The starting design is a 77-residue, four-helix minibinder that sits against the UPF0248 protein APE_0939 from Aeropyrum pernix. All structures and outcomes here are computed predictions, with no experimental check.

Target sequence: MGRRRSDIYEAVRRVLNYPLEDRGDYSIVYRHRVEGVGEVLREARLESVARVDKWAVHLVNGDSIPLHRIVEIRGPRGETVWRRGLGWLEDLSSRRRTAD

Starting binder: MSEEMEEEVEEYEEVLYGDPYMLAGVRENPNLSLDELVAIALAEALKYSDNNPDDYAIMYHAIRRAFARLLAEAAAQ

Here is the predicted structure of the unmutated complex.
């Protein structure tokens, strides 16, 4: 598993496979174009995600977010845990805390 | 293409290049050109766009780069 890059598709799938209520506190930050304004950042909680494929994150309300528009995944306290271009900034919660 | 867009294209290219269904599409359609493979995949990808013209450009270039690499690999092996 070495360096298959932690791309956005795999990152979202990993968090979606977290047990239960834990994943609901994560969110995806993405770019959204607003006519007349330009692009703004928006946030979707992972509890609102039905599934992900190589094209998009598909929300339970029927909307979709193309993968390339996703710039970050945030953890329960709003901290960035994954960022486009950088991958996982830290293990999702448990690993970094007890580094030797 | 802007430098920010190039970064997005490169990252999405890697997602697509690593997807086994993209490789299967190349192998199962030996008579399709690069442009034809791109057109088919882009049509699917654009179903999830909100008419954002940057989505078109990013998806097109990422899909094309991924297929070009996969075609080159298939031809080499």
């Amino acid at each position: 598993m070495g360096r298959r890059r932690s791309d956005i598709y795999e990152a979202v799938r990993r968090v979606l496979n977290y047990p239960l209520e834990d994943r609901g506190d994560y969110s995806i930050v993405y770019r959204h174009r607003v006519e007349g304004v330009g692009e703004v950042l928006r946030e979707a909680r992972l509890e609102s995600v039905a599934r992900v494929d190589k094209w998009a994150v598909h929300l339970v309300n029927g909307d979709s977010i193309p993968l390339h528009r996703i710039v970050e995944i945030r953890g329960p306290r709003g901290e960035t845990v994954w960022r486009r271009g950088l991958g996982w900034l830290e293990d999702l919660s448990s690993r970094r805390r007890t580094a030797d | 293409m802007s430098e920010e867009m190039e970064e997005e294209v490169e990252e999405y290219e890697e997602v697509l290049y690593g997807d086994p269904y993209m490789l299967a599409g190349v192998r199962e359609n030996p008579n399709l050109s690069l442009d034809e493979l791109v057109a088919i995949a882009l049509a699917e990808a654009l179903k999830y766009s909100d008419n954002n013209p940057d989505d078109y450009a990013i998806m097109y270039h990422a899909i094309r780069r991924a297929f070009a690499r996969l075609l080159a690999e298939a031809a080499a092996q």

Binder helix 1 lies along the target's Tyr9, Lys54, His68 and Arg84. Helix 3 covers the target's Trp55, and helix 4 meets its Pro66, His68 and Arg69. Each design is compared with its parent, the best design so far.

The first design combines Y12L and A45T. Binder Tyr12 hydrogen-bonds to the target's Lys54 backbone and rests against its Leu67 and His68, while binder Ala45 touches target Trp55. The design comes out far behind in the prediction, with no reliable placement on the target. Leucine lacks the hydroxyl and threonine may crowd the tryptophan, so either could be responsible.

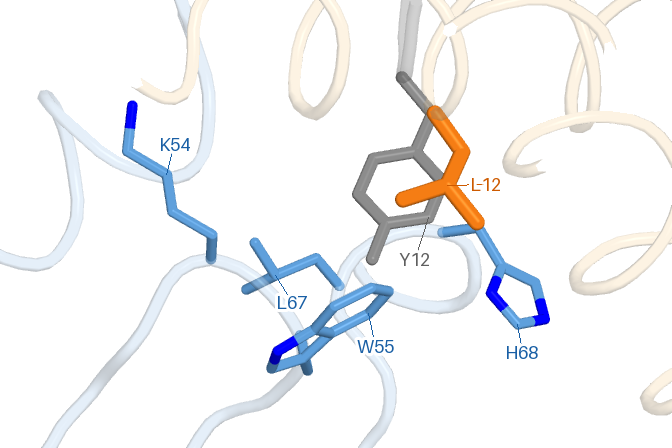
Y12L beside target Lys54, Trp55, Leu67 and His68, with the old side chain gray, the new one orange and target residues blue. In every panel, a dashed line is a polar contact in that particular model; the description keeps to bonds found in a majority of the models.

Next, A45S changes that same alanine on target Trp55, and D50N replaces a loop aspartate that grazes target His32 and Arg69. This one falls behind. The serine still touches Trp55, and the asparagine finds no lasting partner. A polar hydroxyl may suit the aromatic surface poorly, though the two effects aren't separated.

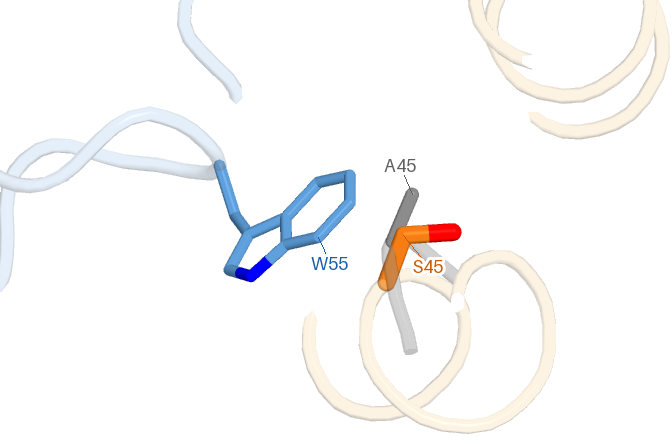
A45S beside target Trp55.

E11Y replaces a glutamate that pairs with target Arg84 and hydrogen-bonds to the neighboring Gly85 backbone. With it comes N52Y, at a loop position brushing target Arg33, Glu39 and Arg69. The prediction puts the pair far behind and gives no dependable complex. The lost salt bridge and the added loop bulk are both plausible causes.

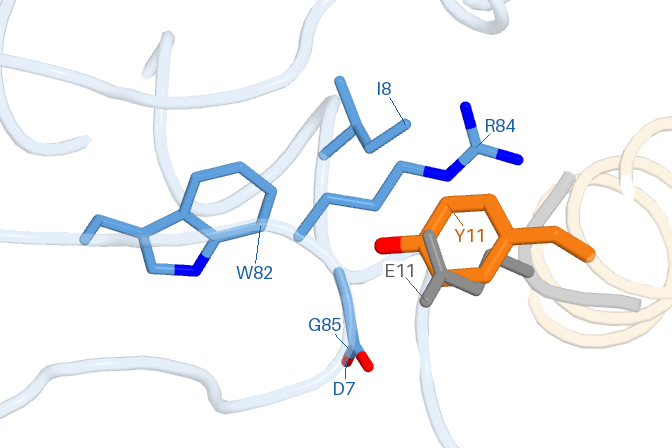
E11Y with target Asp7, Ile8, Trp82, Arg84 and Gly85.

Y12E removes the ring lying on target Leu67 and His68, while H61N changes a helix 4 residue with no regular target contact. The result trails the parent by a wide margin, and the binder's position becomes uncertain. A carboxylate is probably a poor substitute for a packed ring.

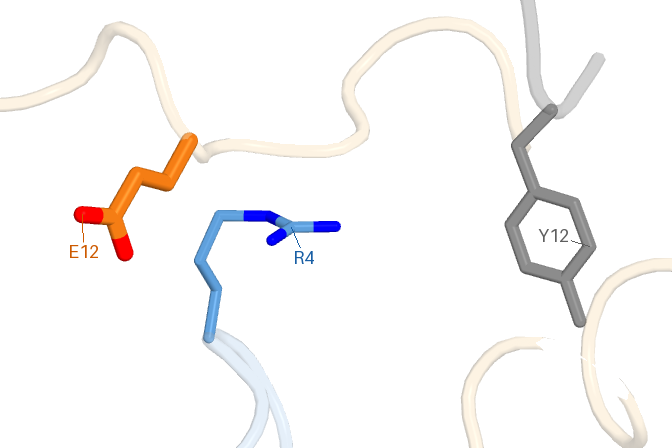
Y12E with target Arg4, the old binder overlaid on the new pose.

D50K, on its own, changes the loop aspartate near target His32 and Arg69. It comes out ahead and becomes the parent. The lysine forms a salt bridge with target Asp63, suggesting that a long, positive side chain reaches a partner the aspartate couldn't use.

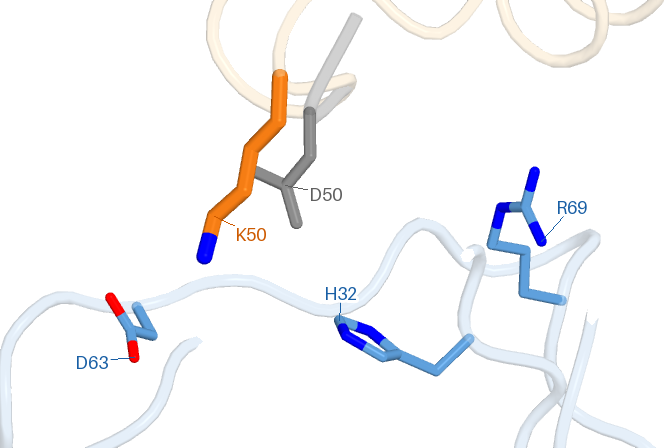
D50K with target His32, Asp63 and Arg69.

Y12L is now paired with K50N, changing the tyrosine bonded to the target's Lys54 backbone and the lysine paired with its Asp63. The design lands far behind, without a convincing docked arrangement. Neither replacement can make its predecessor's bond, so both may contribute.

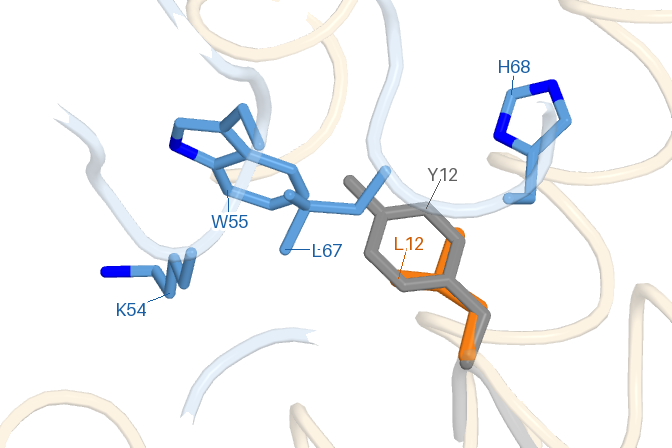
Y12L with target Lys54, Trp55, Leu67 and His68.

Y12Q puts an amide where the ring meets target Leu67 and His68, and N51L alters a loop residue with no stable target contact. This also comes out far behind, with no trustworthy pose. Glutamine can donate a hydrogen bond, which hints that the tyrosine's shape and reach matter too.

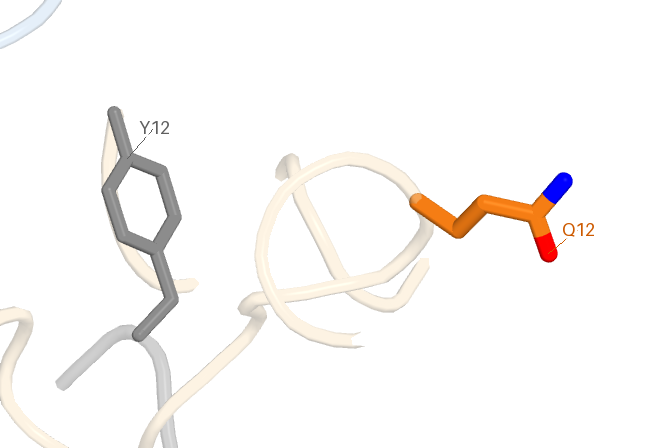
Y12Q, with the old binder overlaid on the new pose and no target residue near enough to draw.

Y21E changes a helix 2 tyrosine that skims target Lys54, and N52S shortens a loop asparagine now resting on target Arg33. Together they move ahead in the prediction, and both are kept. Binder Glu21 forms a salt bridge with Lys54, and binder Ser52 hydrogen-bonds to target Arg69. Both seem suited to this basic surface, and neither can take sole credit.

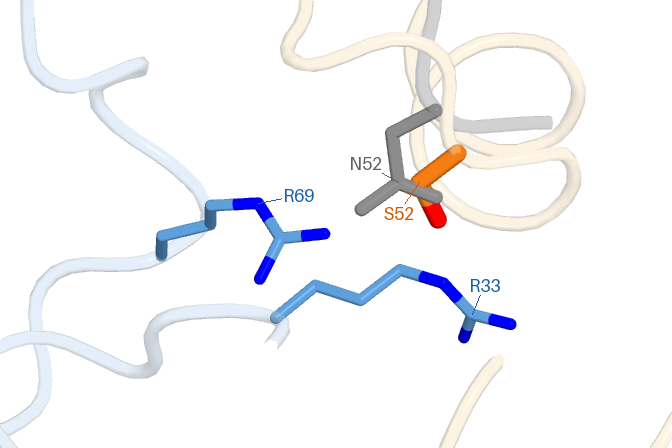
N52S with target Arg33 and Arg69.

E4R, at a helix 1 position with no consistent target contact, accompanies Y12Q at the tyrosine that grips the target's Lys54 backbone. The design finishes far behind and cannot be placed with confidence. Losing the tyrosine is the likelier cause, although extra positive charge near a basic target may also hurt.

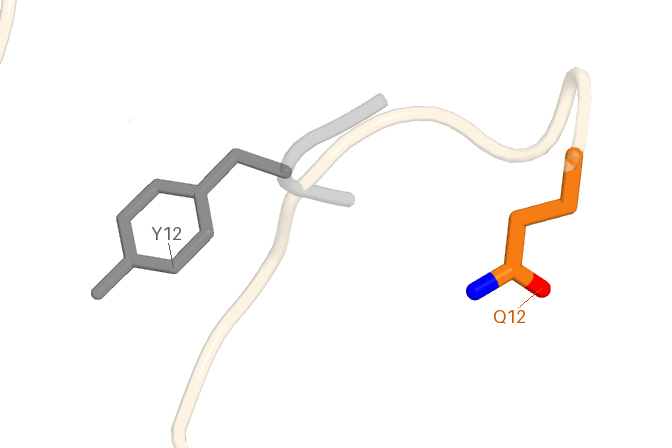
Y12Q, with the old binder superimposed on the new pose and no target residue within drawing range.

Y48K alone replaces the helix 3 tyrosine lying across target Trp55, Ala56, His58 and Ser64. The prediction leaves it far behind. Of those contacts the lysine keeps only Trp55, and it sits near target Arg51. Lost packing and charge repulsion probably add up.

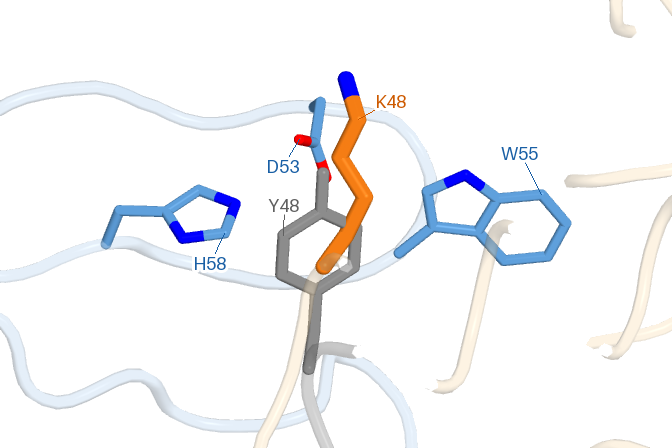
Y48K with target Asp53, Trp55 and His58, the old binder overlaid on the new pose.

L23Q and L70G change leucines in helices 2 and 4, neither in steady contact with the target. This design probably comes out behind. The new residues also stay off the target, but binder Ala41 loses target Trp55 and binder Ser52 loses target Arg69. Any cost may be indirect, since removing leucines and putting glycine in a helix can loosen a bundle.

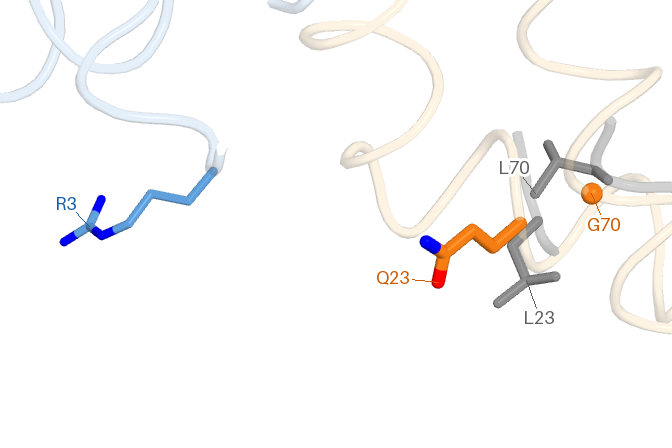
L23Q and L70G with target Arg3.

E11Y, at the glutamate paired with target Arg84, is combined with M59F, at a helix 4 methionine on target Pro66 and His68. The design comes out about level, so the parent stays. The tyrosine leans on target Ile8 and Arg84 and hydrogen-bonds to the Ile8 backbone, while the phenylalanine adds target Trp55. New packing may offset the lost charge pairing. That casts suspicion on N52Y in the earlier E11Y design, though the backgrounds differ.

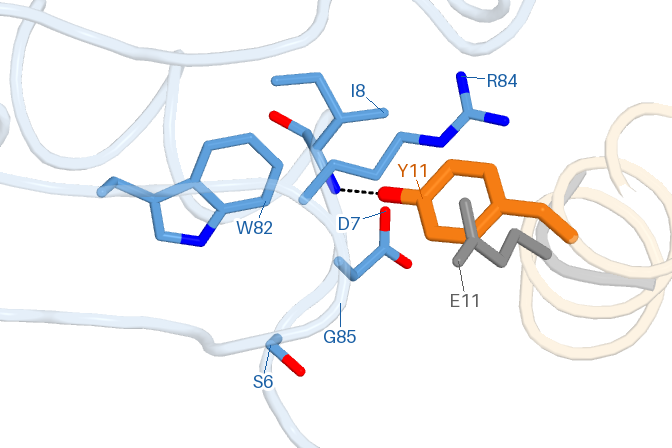
E11Y with target Ser6, Asp7, Ile8, Trp82, Arg84 and Gly85.

E21Y reverts the glutamate paired with target Lys54, and K50G removes a lysine that by now only grazes target Ser64. The pair drops behind. The tyrosine hardly reaches Lys54, and the glycine just brushes target Pro66. The missing salt bridge, a floppier loop or both could explain it.

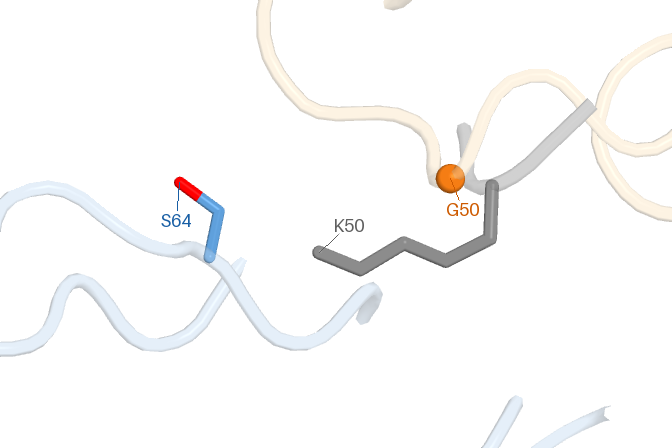
K50G beside target Ser64.

Y12L and V15M both alter helix 1, where the tyrosine engages target Lys54, Leu67 and His68 and the valine touches target Tyr9. They come out far behind. The leucine retains only His68, while the methionine spreads over target Ser6, Tyr9 and Lys54. That wider contact apparently cannot make up for the tyrosine.

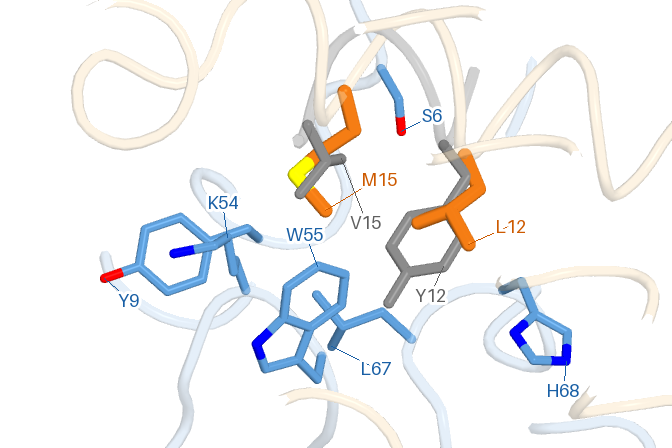
V15M and Y12L with target Ser6, Tyr9, Lys54, Trp55, Leu67 and His68.

E8V replaces a helix 1 glutamate salt-bridged to target Arg31 and Arg84, and E14Q neutralizes one with no steady partner. The design comes out ahead, and both mutations are carried forward. The valine settles against target His68, and the glutamine lightly touches target Arg3. Nonpolar packing may be worth more here than salt bridges that compete with water, but neither mutation is tested alone.

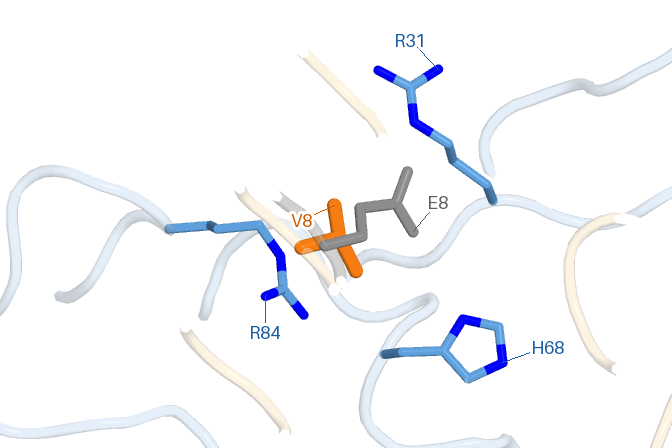
E8V with target Arg31, His68 and Arg84.

On this parent, Y48K again replaces the ring covering target Trp55, Ala56, His58 and Ser64. It ends up behind. The lysine pairs with target Asp53 and makes a backbone hydrogen bond to Ser64, but remains close to target Arg51. Even with polar partners, it seems a poor exchange for broad aromatic packing.

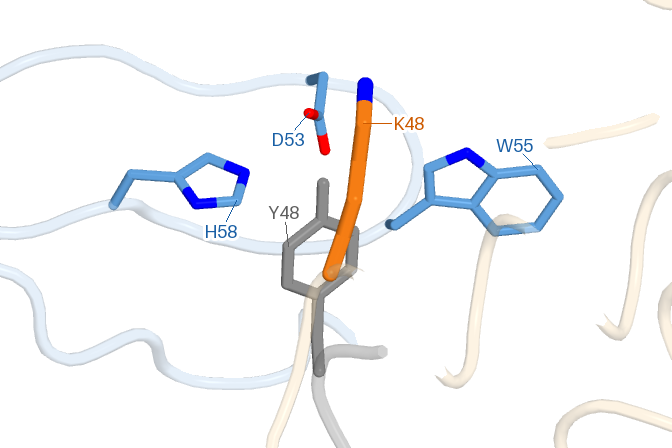
Y48K with target Asp53, Trp55 and His58, the old binder superimposed on the new pose.

The best design overall carries E8V, E14Q, Y21E, D50K and N52S. It comes out far ahead of the start in the prediction, with a confidently modelled interface.

Final binder: MSEEMEEVVEEYEQVLYGDPEMLAGVRENPNLSLDELVAIALAEALKYSKNSPDDYAIMYHAIRRAFARLLAEAAAQ

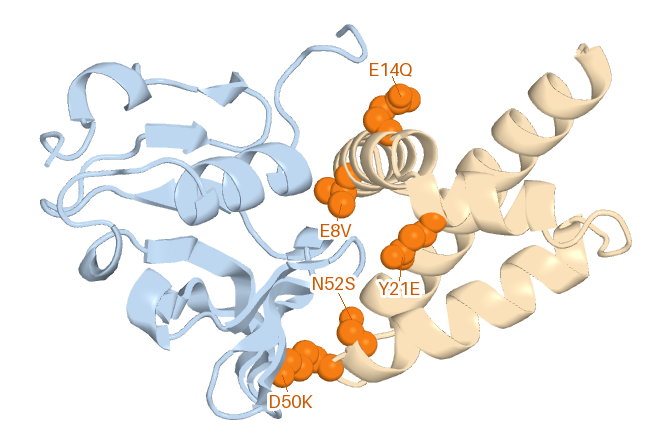
The whole final complex, with the target pale blue, the binder pale orange and side chains that differ from the start as orange spheres.

Against this target, the predictions favor two aromatic anchors. Binder Tyr12 combines packing against target Leu67 and His68 with a hydrogen bond to the target's Lys54 backbone, and every design replacing it falls far behind, although always with a second mutation. Binder Tyr48 covers target Trp55 and His58, and lysine there loses on both parents. The binder's nonpolar Leu16, Ala41, Ala45 and Ile63 also surround that tryptophan, while its Val8, Ile58 and Met59 meet target His68.

Around this core, the favored design sets acidic side chains against the target's basic ones: binder Asp19 and Glu21 with target Lys54, binder Asp55 with target Arg69, and the apparently more replaceable binder Glu11 with target Arg84. In the binder's loop, the predictions prefer lysine to aspartate at position 50 and accommodate a small polar serine at 52. Their partners shift, ending at the target's Ser64 backbone and Arg33 respectively. Above all, the predictions argue against replacing either anchor tyrosine. More tentatively, they discourage a polar residue at binder position 45, bulk at 52, glycine at 50 and removing helical leucines away from the interface.